# Reviewing a helical minibinder against DarP

The starting design was a 78-residue minibinder that laid its second and third helices against DarP, the dual-action ribosomal maturation protein from Burkholderiaceae. All structures and outcomes described here are computed predictions, and none has been tested experimentally.

Target sequence: MPPMTRNSRTSPRNASGFPGQFAPEPAEDDDLPKSKSQKKRDMLALQDLGVELEALPKDRLARVPMPEALADAIRDARRITNHEGKRRQMQFVGKVMRKLDDDEVDAIQRVLEGFKGASKAETAKLHLVERWRELLLADDAALTKFLAEHPASDVQALRNIIRNARKEHEMNKPPRYFRELFQAIKNALESKKAAASDEPQAEPDAEE

Starting binder: SARAYLRAFRRFARRELARYRDVLSRALRRRLFRLFVASFREMLAEAGDDSERREQFRAGRAWVRWYLRVLVARIRAQ

Predicted structure:
Amino acid sequence: MPPMTRNSRTSPRNASGFPGQFAPEPAEDDDLPKSKSQKKRDMLALQDLGVELEALPKDRLARVPMPEALADAIRDARRITNHEGKRRQMQFVGKVMRKLDDDEVDAIQRVLEGFKGASKAETAKLHLVERWRELLLADDAALTKFLAEHPASDVQALRNIIRNARKEHEMNKPPRYFRELFQAIKNALESKKAAASDEPQAEPDAEE
Amino acid sequence: SARAYLRAFRRFARRELARYRDVLSRALRRRLFRLFVASFREMLAEAGDDSERREQFRAGRAWVRWYLRVLVARIRAQ
């Protein structure tokens, strides 16, 4: 169980701003058995979620399962360019967020985590391609290893691309073959994934 | 826009070259800067929309990093 409101240093305030200016006081909280600190952490987590939603690209935002009141509040916030007006609207977004039931919040969070996972996987694939390119350019033995893992690859085409990319560097030329090598490796990795999903991937040297 | 990507790339290239001022002479850094920018301008000209410009920006930066890593390693091995 994460205990936590996210530690949010991302509240976009300058030094003169305060969170919750002129917001209604949470007077109800003074007499409740729950601690004031626990309620504040819960509200900050929902506020952060609202900020995350507003920051999404339009095509991703459209895929989030939001109640109409929240979708409208987010859409309105995205149209505001005035700094004070946007801050006030984001406070209202937070208020709408607090009225959602747990199932609605969970559904939103699940989709947002899915975006992070898909983006992370694509980034990891690009880094793996870049790592293979670096190895192939640096070390002739790396090609033998690559071909053992990707036997459908065109050996002569790969040798030619690698040789010419090295020559480009030596001749101070634009990166035609350097770019071509990236695509050749990417195509090989994608072909292997399409053909067999249960095989281990090539040894990843780094992952970010 | 293409101009924005070009400005960002120039900033990136200056920063990367500055990392190696102890190894690369000023004259060489200026020559490399011209090569990097001219090459990236050609790559940008191939792009038809902003998605392709972003991809070319990623590719150009990867190339600069690799180029300098290899060059600096070669100089240090002397």

The binder's helix 2 ran along a target loop and onto the helix beyond it. Binder Leu35 rested against target Asn172, Ser39 against Pro174 and Met43 against Arg179, which also formed a salt bridge with binder Glu46.

On the binder's helix 3, Gln56 hydrogen-bonded to that same arginine. Trp63 lay against target Pro175 and Phe178, and Trp66 against Leu137, His169 and Phe178. Binder Tyr67 and Val70 also met His169, with Tyr67 making a backbone hydrogen bond to it and another hydrogen bond to Asn172. Binder Arg69 paired with target Glu134.

Each trial edited the best design so far, called the incumbent, and was compared with it.

## 1. p.Ser39Asp and p.Glu42Phe

With p.Ser39Asp and p.Glu42Phe in helix 2, the binder's predicted affinity fell. Ser39 had sat against target Pro174, whereas Asp39 met Pro175 and formed a salt bridge with Arg179. Glu42 had grazed Pro174, and Phe42 found no lasting partner.

The binder also adopted a different pose, so the new salt bridge belonged to a rearranged interface that was less favorable overall. Neither edit could be blamed individually, and the starting design remained the incumbent.

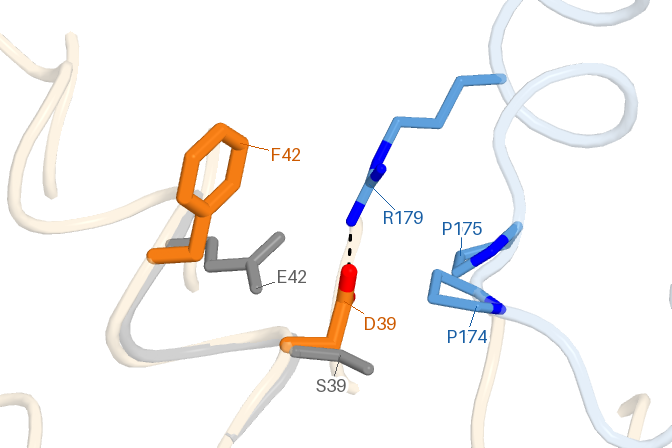
The p.Ser39Asp and p.Glu42Phe edits near target Pro174, Pro175 and Arg179, with the old binder laid onto the new pose, old side chains in gray, new ones in orange and target residues in blue. Here and below, any dashes link polar atoms that lie close in one sampled model; the description keeps to bonds found in a majority of the models.

## 2. p.Arg74Lys

Judged against the incumbent, the p.Arg74Lys variant's modelled hold was neither firmer nor looser. Near the end of helix 3, Arg74 had brushed target His169, while Lys74 brushed Glu170 in a shifted pose. Exchanging one long, positive side chain for another probably mattered little at so marginal a contact. The edit was not kept.

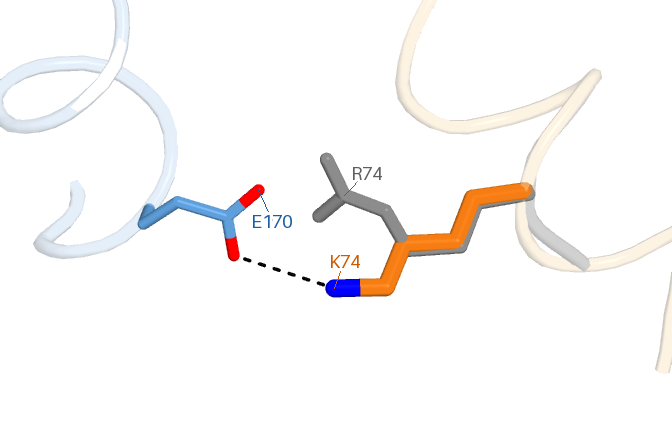
The p.Arg74Lys edit beside target Glu170, with the old binder laid onto the new pose.

## 3. p.Gln56Phe and p.Trp63Tyr

The helix 3 pair p.Gln56Phe and p.Trp63Tyr was flagged as probably far looser than the incumbent. Gln56 had hydrogen-bonded to target Arg179, and Trp63 had covered Pro175 and Phe178. The variant could not be placed reliably, leaving its contacts unknown.

Phenylalanine lacks glutamine's hydrogen-bonding amide, and tyrosine offers less ring surface than tryptophan. Either loss might have been responsible, and both edits were dropped.

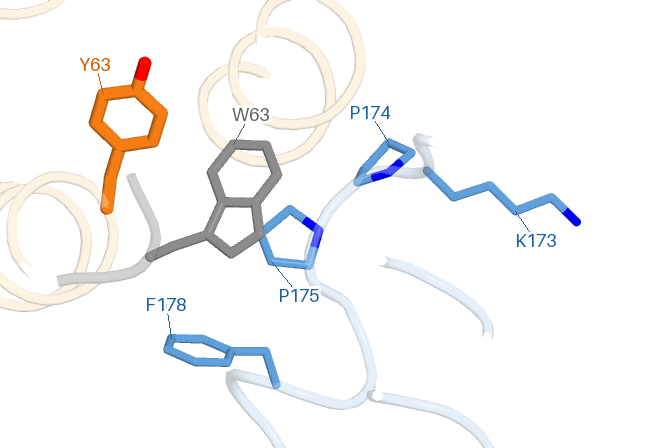
The p.Trp63Tyr edit near target Lys173, Pro174, Pro175 and Phe178, with the variant laid onto the earlier design's pose.

## 4. p.Trp66Tyr and p.Val70Gln

When the binder carried p.Trp66Tyr and p.Val70Gln, its computed affinity dropped sharply. A turn apart on helix 3, Trp66 had spanned target Leu137, His169 and Phe178, and Val70 had leaned on His169. No dependable binding arrangement emerged for the variant.

A smaller ring and a longer, polar neighbor plausibly spoiled this largely nonpolar fit, though their effects could not be separated. The incumbent stood.

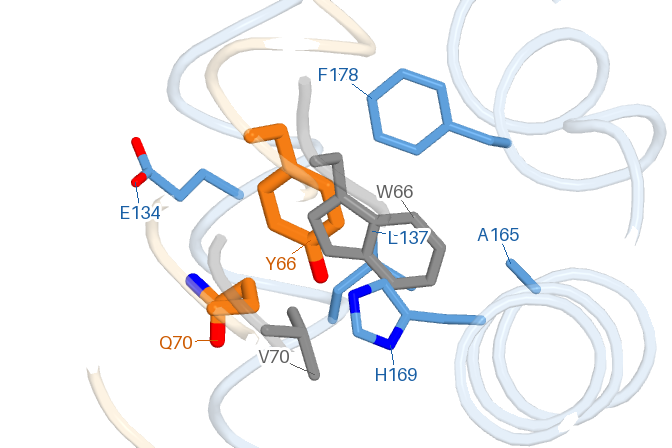
The p.Trp66Tyr and p.Val70Gln edits with target Glu134, Leu137, Ala165, His169 and Phe178.

## 5. p.Leu35Phe

Set against the incumbent, the p.Leu35Phe variant had a firmer predicted hold. On helix 2, Leu35 had reached only target Asn172, but Phe35 lay against both Asn172 and Lys173. Further along the helix, binder Met43 gained a contact with Pro175.

A broad, flat ring can cover more of a loop than a branched leucine, including the hydrocarbon parts of polar residues, and that probably explained the gain. This variant became the incumbent.

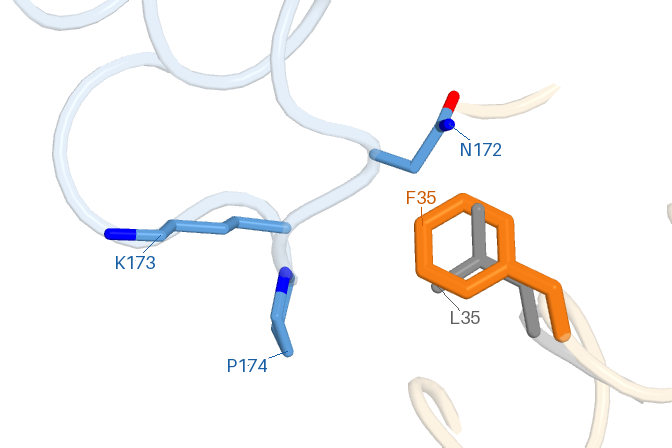
The p.Leu35Phe edit beside target Asn172, Lys173 and Pro174.

## 6. p.Phe35Arg

The p.Phe35Arg edit was marked as likely to bind much more loosely than the incumbent. Arg35 kept the contact with target Asn172 but lost the one with Lys173. The pose shifted, and binder Tyr67 came to rest against Asn172.

Alongside the leucine result, this suggested that helix 2 needed a broad nonpolar face here, and that length alone would not do. Arginine's positive charge may also have been unwelcome near the target's lysine. Phe35 stayed.

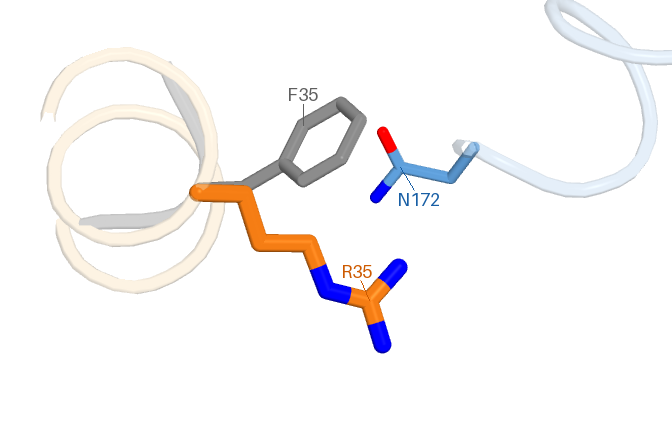
The p.Phe35Arg edit beside target Asn172, with the old binder laid onto the new pose.

## 7. p.Arg74Lys

With p.Arg74Lys introduced into the Phe35 design, expected affinity held steady. Once more, a glancing contact with target His169 gave way to one with Glu170. This end of helix 3 seemed indifferent to which basic residue it carried, and Arg74 was retained.

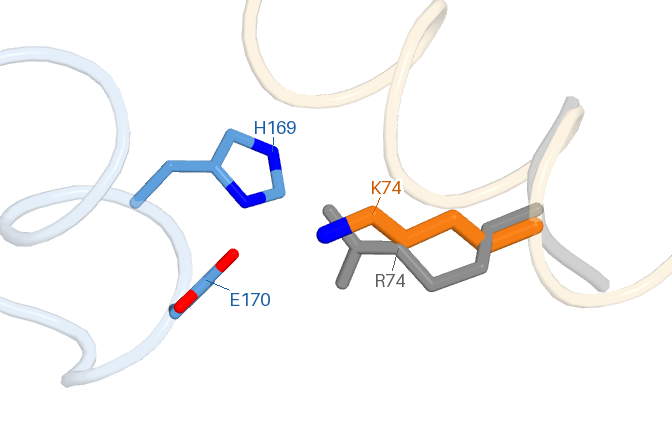
The p.Arg74Lys edit near target His169 and Glu170.

## 8. p.Glu46Trp

Compared with the incumbent, the p.Glu46Trp variant's modelled grip was far looser. Glu46 on helix 2 had formed a salt bridge with target Arg179, while Trp46 made no consistent contact with the target. Binder Met43 also lost touch with Pro175.

Tryptophan can stack against arginine, but no such pairing appeared. The edit apparently gave up a well-placed negative charge for bulk that went unused, and it was discarded.

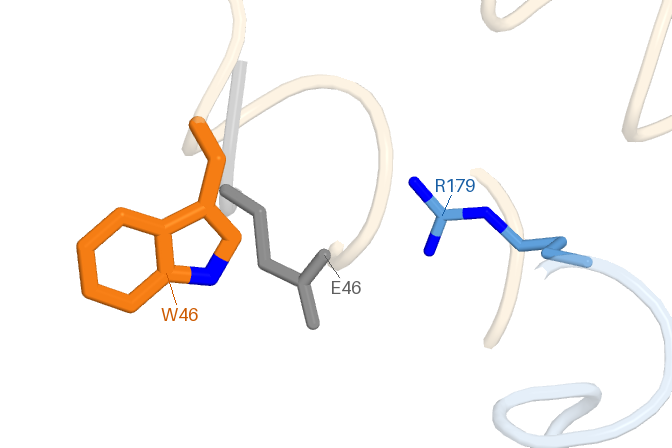
The p.Glu46Trp edit near target Arg179.

## 9. p.Glu42Gln

The p.Glu42Gln variant was flagged as probably indistinguishable from the incumbent. Both side chains only skimmed target Pro174 from helix 2. Glutamine preserves glutamate's shape while removing its charge, so that charge seemed to contribute little at a position with no salt bridge. Glu42 remained.

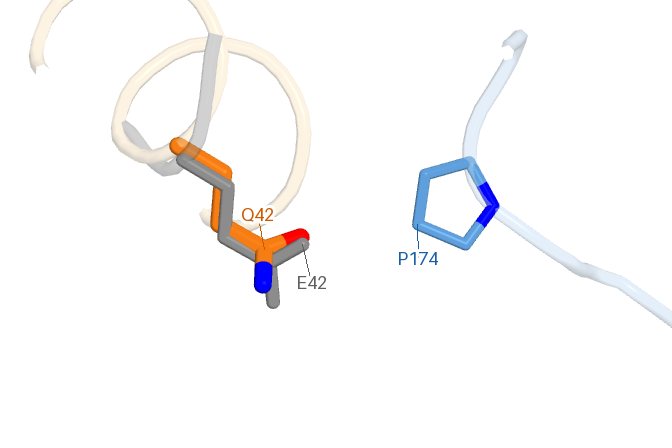
The p.Glu42Gln edit beside target Pro174.

## 10. p.Ser39Phe and p.Arg69His

Once the binder carried p.Ser39Phe and p.Arg69His, its predicted affinity fell steeply. On helix 2, Phe39 still met target Pro174, as serine had. On helix 3, the shorter, mostly uncharged His69 lost Arg69's salt bridge with target Glu134 and found no stable replacement. The contacts of binder Phe35 with Lys173 and Met43 with Pro175 also disappeared.

The bulky ring may have pushed helix 2 off the loop, but the missing salt bridge was another possible cause. Neither edit was carried forward.

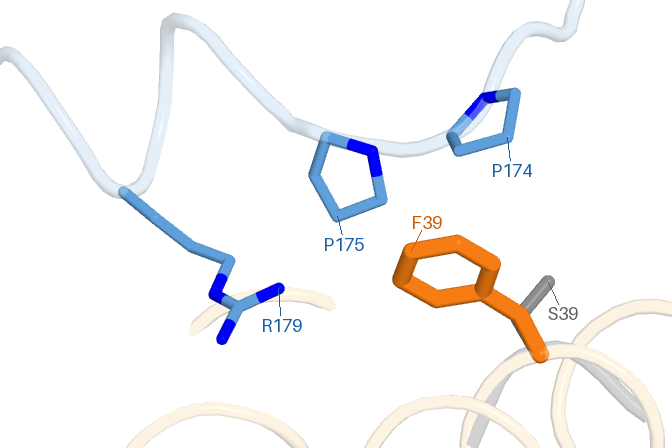
The p.Ser39Phe edit near target Pro174, Pro175 and Arg179, with the old binder laid onto the new pose.

## 11. p.Trp63Phe

Judged against the incumbent, the p.Trp63Phe variant had a much weaker computed hold. Trp63 had bridged target Pro175 and Phe178 from the middle of helix 3, and without it no trustworthy pose was found.

This single edit showed that an aromatic ring as such was not enough. Tryptophan's larger double ring was probably needed to cover both residues, a reading that also fitted the tyrosine variant in trial 3. Trp63 was kept.

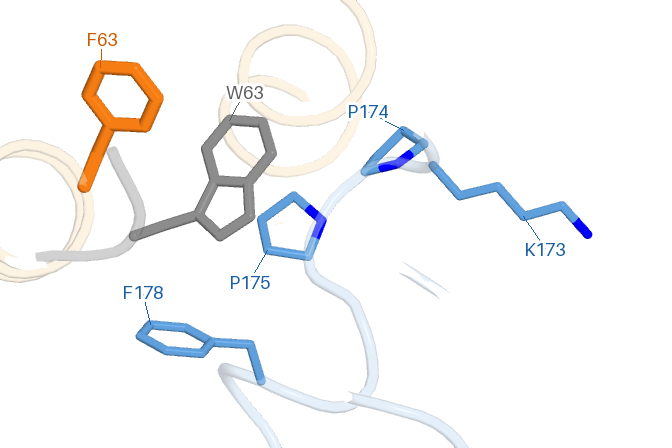
The p.Trp63Phe edit near target Lys173, Pro174, Pro175 and Phe178, with the variant laid onto the earlier design's pose.

## 12. p.Ala59Gln and p.Tyr67Phe

The helix 3 pair p.Ala59Gln and p.Tyr67Phe was marked as probably tighter than the incumbent. Ala59 had scarcely reached target Phe178, whereas Gln59 hydrogen-bonded to Arg133 and lay against Arg179 and Phe182. Phe67 kept the ring contact and backbone hydrogen bond with target His169 but, lacking a hydroxyl, lost the bond to Asn172. Binder Ala62 also settled against Phe178.

Glutamine appeared to fill space that alanine had left open, although this trial alone could not divide the credit. Both edits entered the new incumbent.

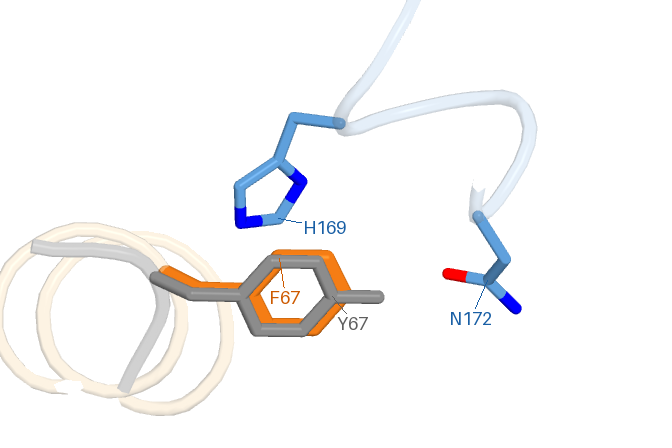
The p.Tyr67Phe edit beside target His169 and Asn172.

## 13. p.Arg58Ala

With p.Arg58Ala on helix 3, modelled affinity was essentially unchanged. In the incumbent, Arg58 lay against target Leu126 and formed a salt bridge with Glu130, and alanine kept neither interaction.

The contacts alone did not explain this tolerance. One possibility was that the salt bridge barely repaid the cost of shedding water and immobilizing a flexible side chain. The incumbent kept Arg58.

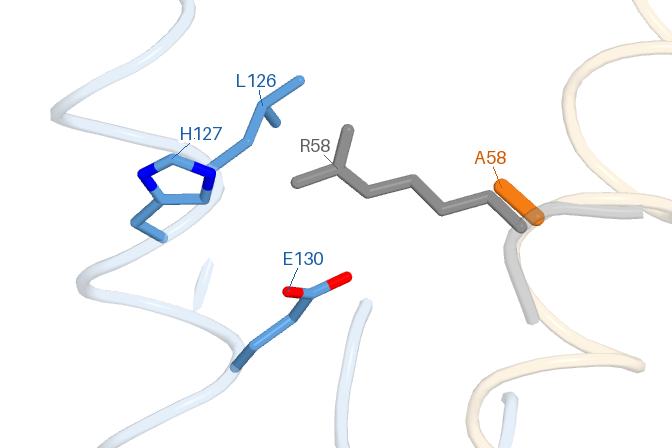
The p.Arg58Ala edit near target Leu126, His127 and Glu130.

## 14. p.Glu55Ala and p.Gln59Glu

Relative to the incumbent, the variant with p.Glu55Ala and p.Gln59Glu had a predicted hold that was neither tighter nor looser. Early in helix 3, Ala55 gave up Glu55's faint contact with target Phe182. Glu59 still met Phe182 and turned the hydrogen bond with Arg133 into a salt bridge, but no longer rested on Arg179 and sat close to the like-charged Glu130. Binder Met43 lost its Pro175 contact.

Attraction to one target residue may have been offset by repulsion from another. Neither edit was adopted.

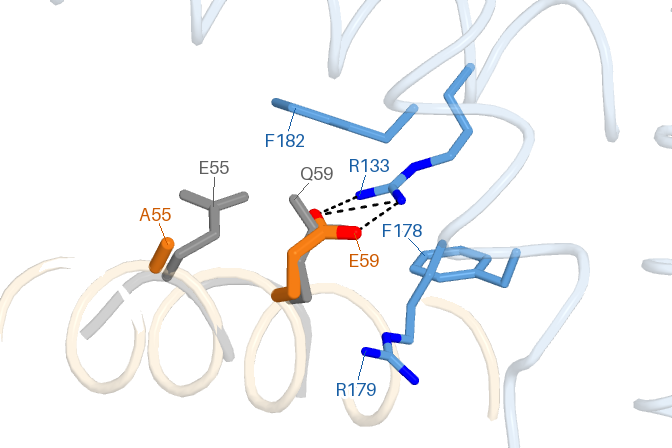
The p.Gln59Glu and p.Glu55Ala edits with target Arg133, Phe178, Arg179 and Phe182.

## 15. p.Phe67Tyr

The p.Phe67Tyr reversion was flagged as likely to bind about as well as the incumbent. Tyr67 regained the hydrogen bond from helix 3 to target Asn172 and kept its interactions with His169, so the hydroxyl seemed to add little.

This variant differed from the trial 5 design only by Gln59, which pointed to p.Ala59Gln as the source of the gain in trial 12. Phe67 stayed in place.

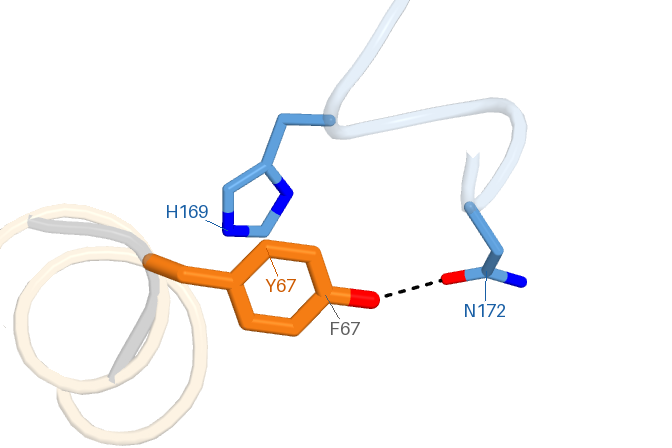
The p.Phe67Tyr edit beside target His169 and Asn172, with the old binder laid onto the new pose.

## 16. p.Glu42Gln and p.Phe67Tyr

When p.Glu42Gln and p.Phe67Tyr were combined, expected affinity stayed level. Gln42 on helix 2 grazed target Pro174 as glutamate had, and Tyr67 on helix 3 again added a hydrogen bond to Asn172 while holding His169. These conservative edits, each neutral alone, showed no joint benefit and were set aside.

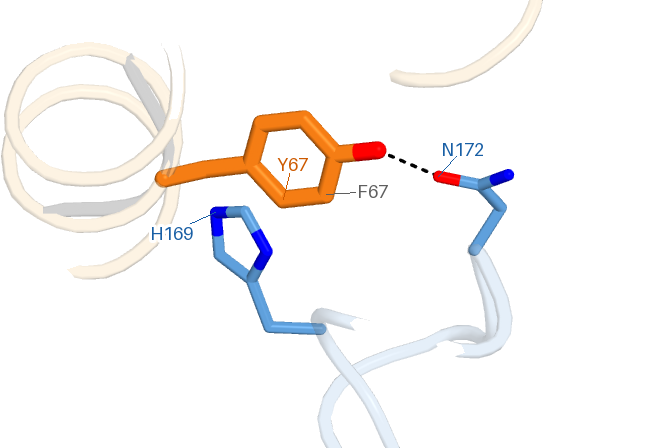
The p.Phe67Tyr edit near target His169 and Asn172, with the old binder laid onto the new pose.

## 17. p.Leu71Phe and p.Arg74Tyr

Weighed against the incumbent, the variant with p.Leu71Phe and p.Arg74Tyr had a far looser modelled hold. Near the end of helix 3, Leu71 had lightly touched target His169, and Arg74 had skimmed His169 and Glu170. The variant yielded no credible placement.

Such slight contacts did not account for so large a loss. The rigid rings may have crowded the target or disturbed the binder's own fold, and neither could be singled out. Both edits were rejected.

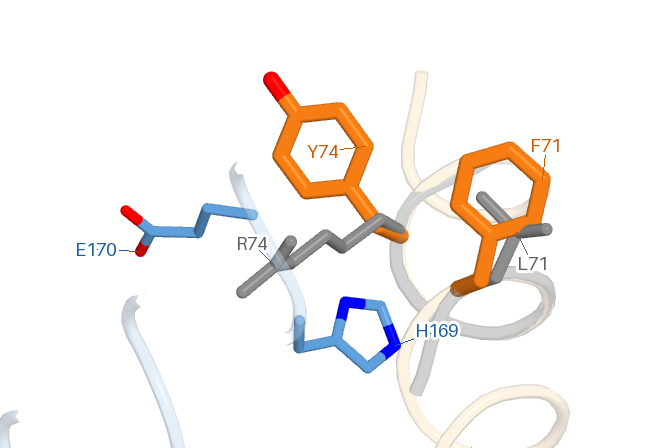
The p.Leu71Phe and p.Arg74Tyr edits near target His169 and Glu170, with the variant laid onto the earlier design's pose.

## The final design

The best design was the one from trial 12, carrying p.Leu35Phe, p.Ala59Gln and p.Tyr67Phe. It was predicted to bind far better than the start, and its interface was modelled with confidence.

Final binder: SARAYLRAFRRFARRELARYRDVLSRALRRRLFRFFVASFREMLAEAGDDSERREQFRQGRAWVRWFLRVLVARIRAQ

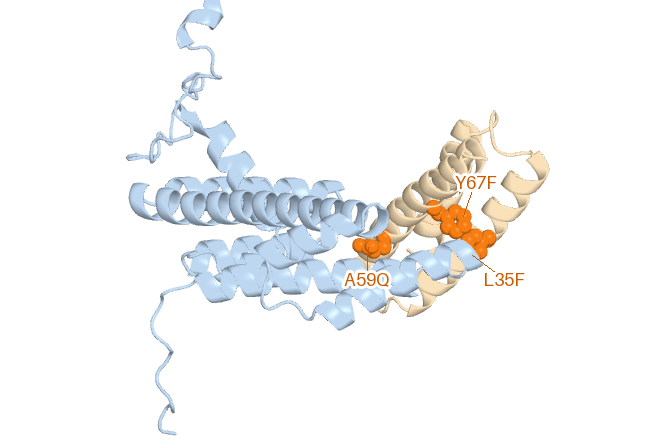
The whole final complex, with the target in pale blue, the binder in pale orange and the side chains that differ from the start as orange spheres.

## What DarP wants from a binder

The predictions favored broad nonpolar cover of the target's loop and neighboring helices. That meant phenylalanine at binder position 35 against Asn172 and Lys173, tryptophan at 63 across Pro175 and Phe178, and either phenylalanine or tyrosine at 67 against His169. They also favored polar partners for the target's arginines: glutamate at binder position 46 for Arg179, and glutamine at 59 for Arg133, where glutamate was tolerated alongside Ala55.

Binder Ser39, Gln56, Trp66 and Val70 looked worth preserving, although each was changed only in pairs. Met43 sat against target Pro175 and Arg179 but was never varied. There was latitude for glutamine at binder position 42, alanine at 58 and lysine at 74.

The predictions weighed most clearly against arginine at 35, tryptophan at 46 and a smaller ring at 63, and also against placing aromatics at 71 and 74 together. An added salt bridge or hydrogen bond was no guarantee of progress, and the predicted gains came where a larger side chain reached more of the target while the central contacts stayed in place.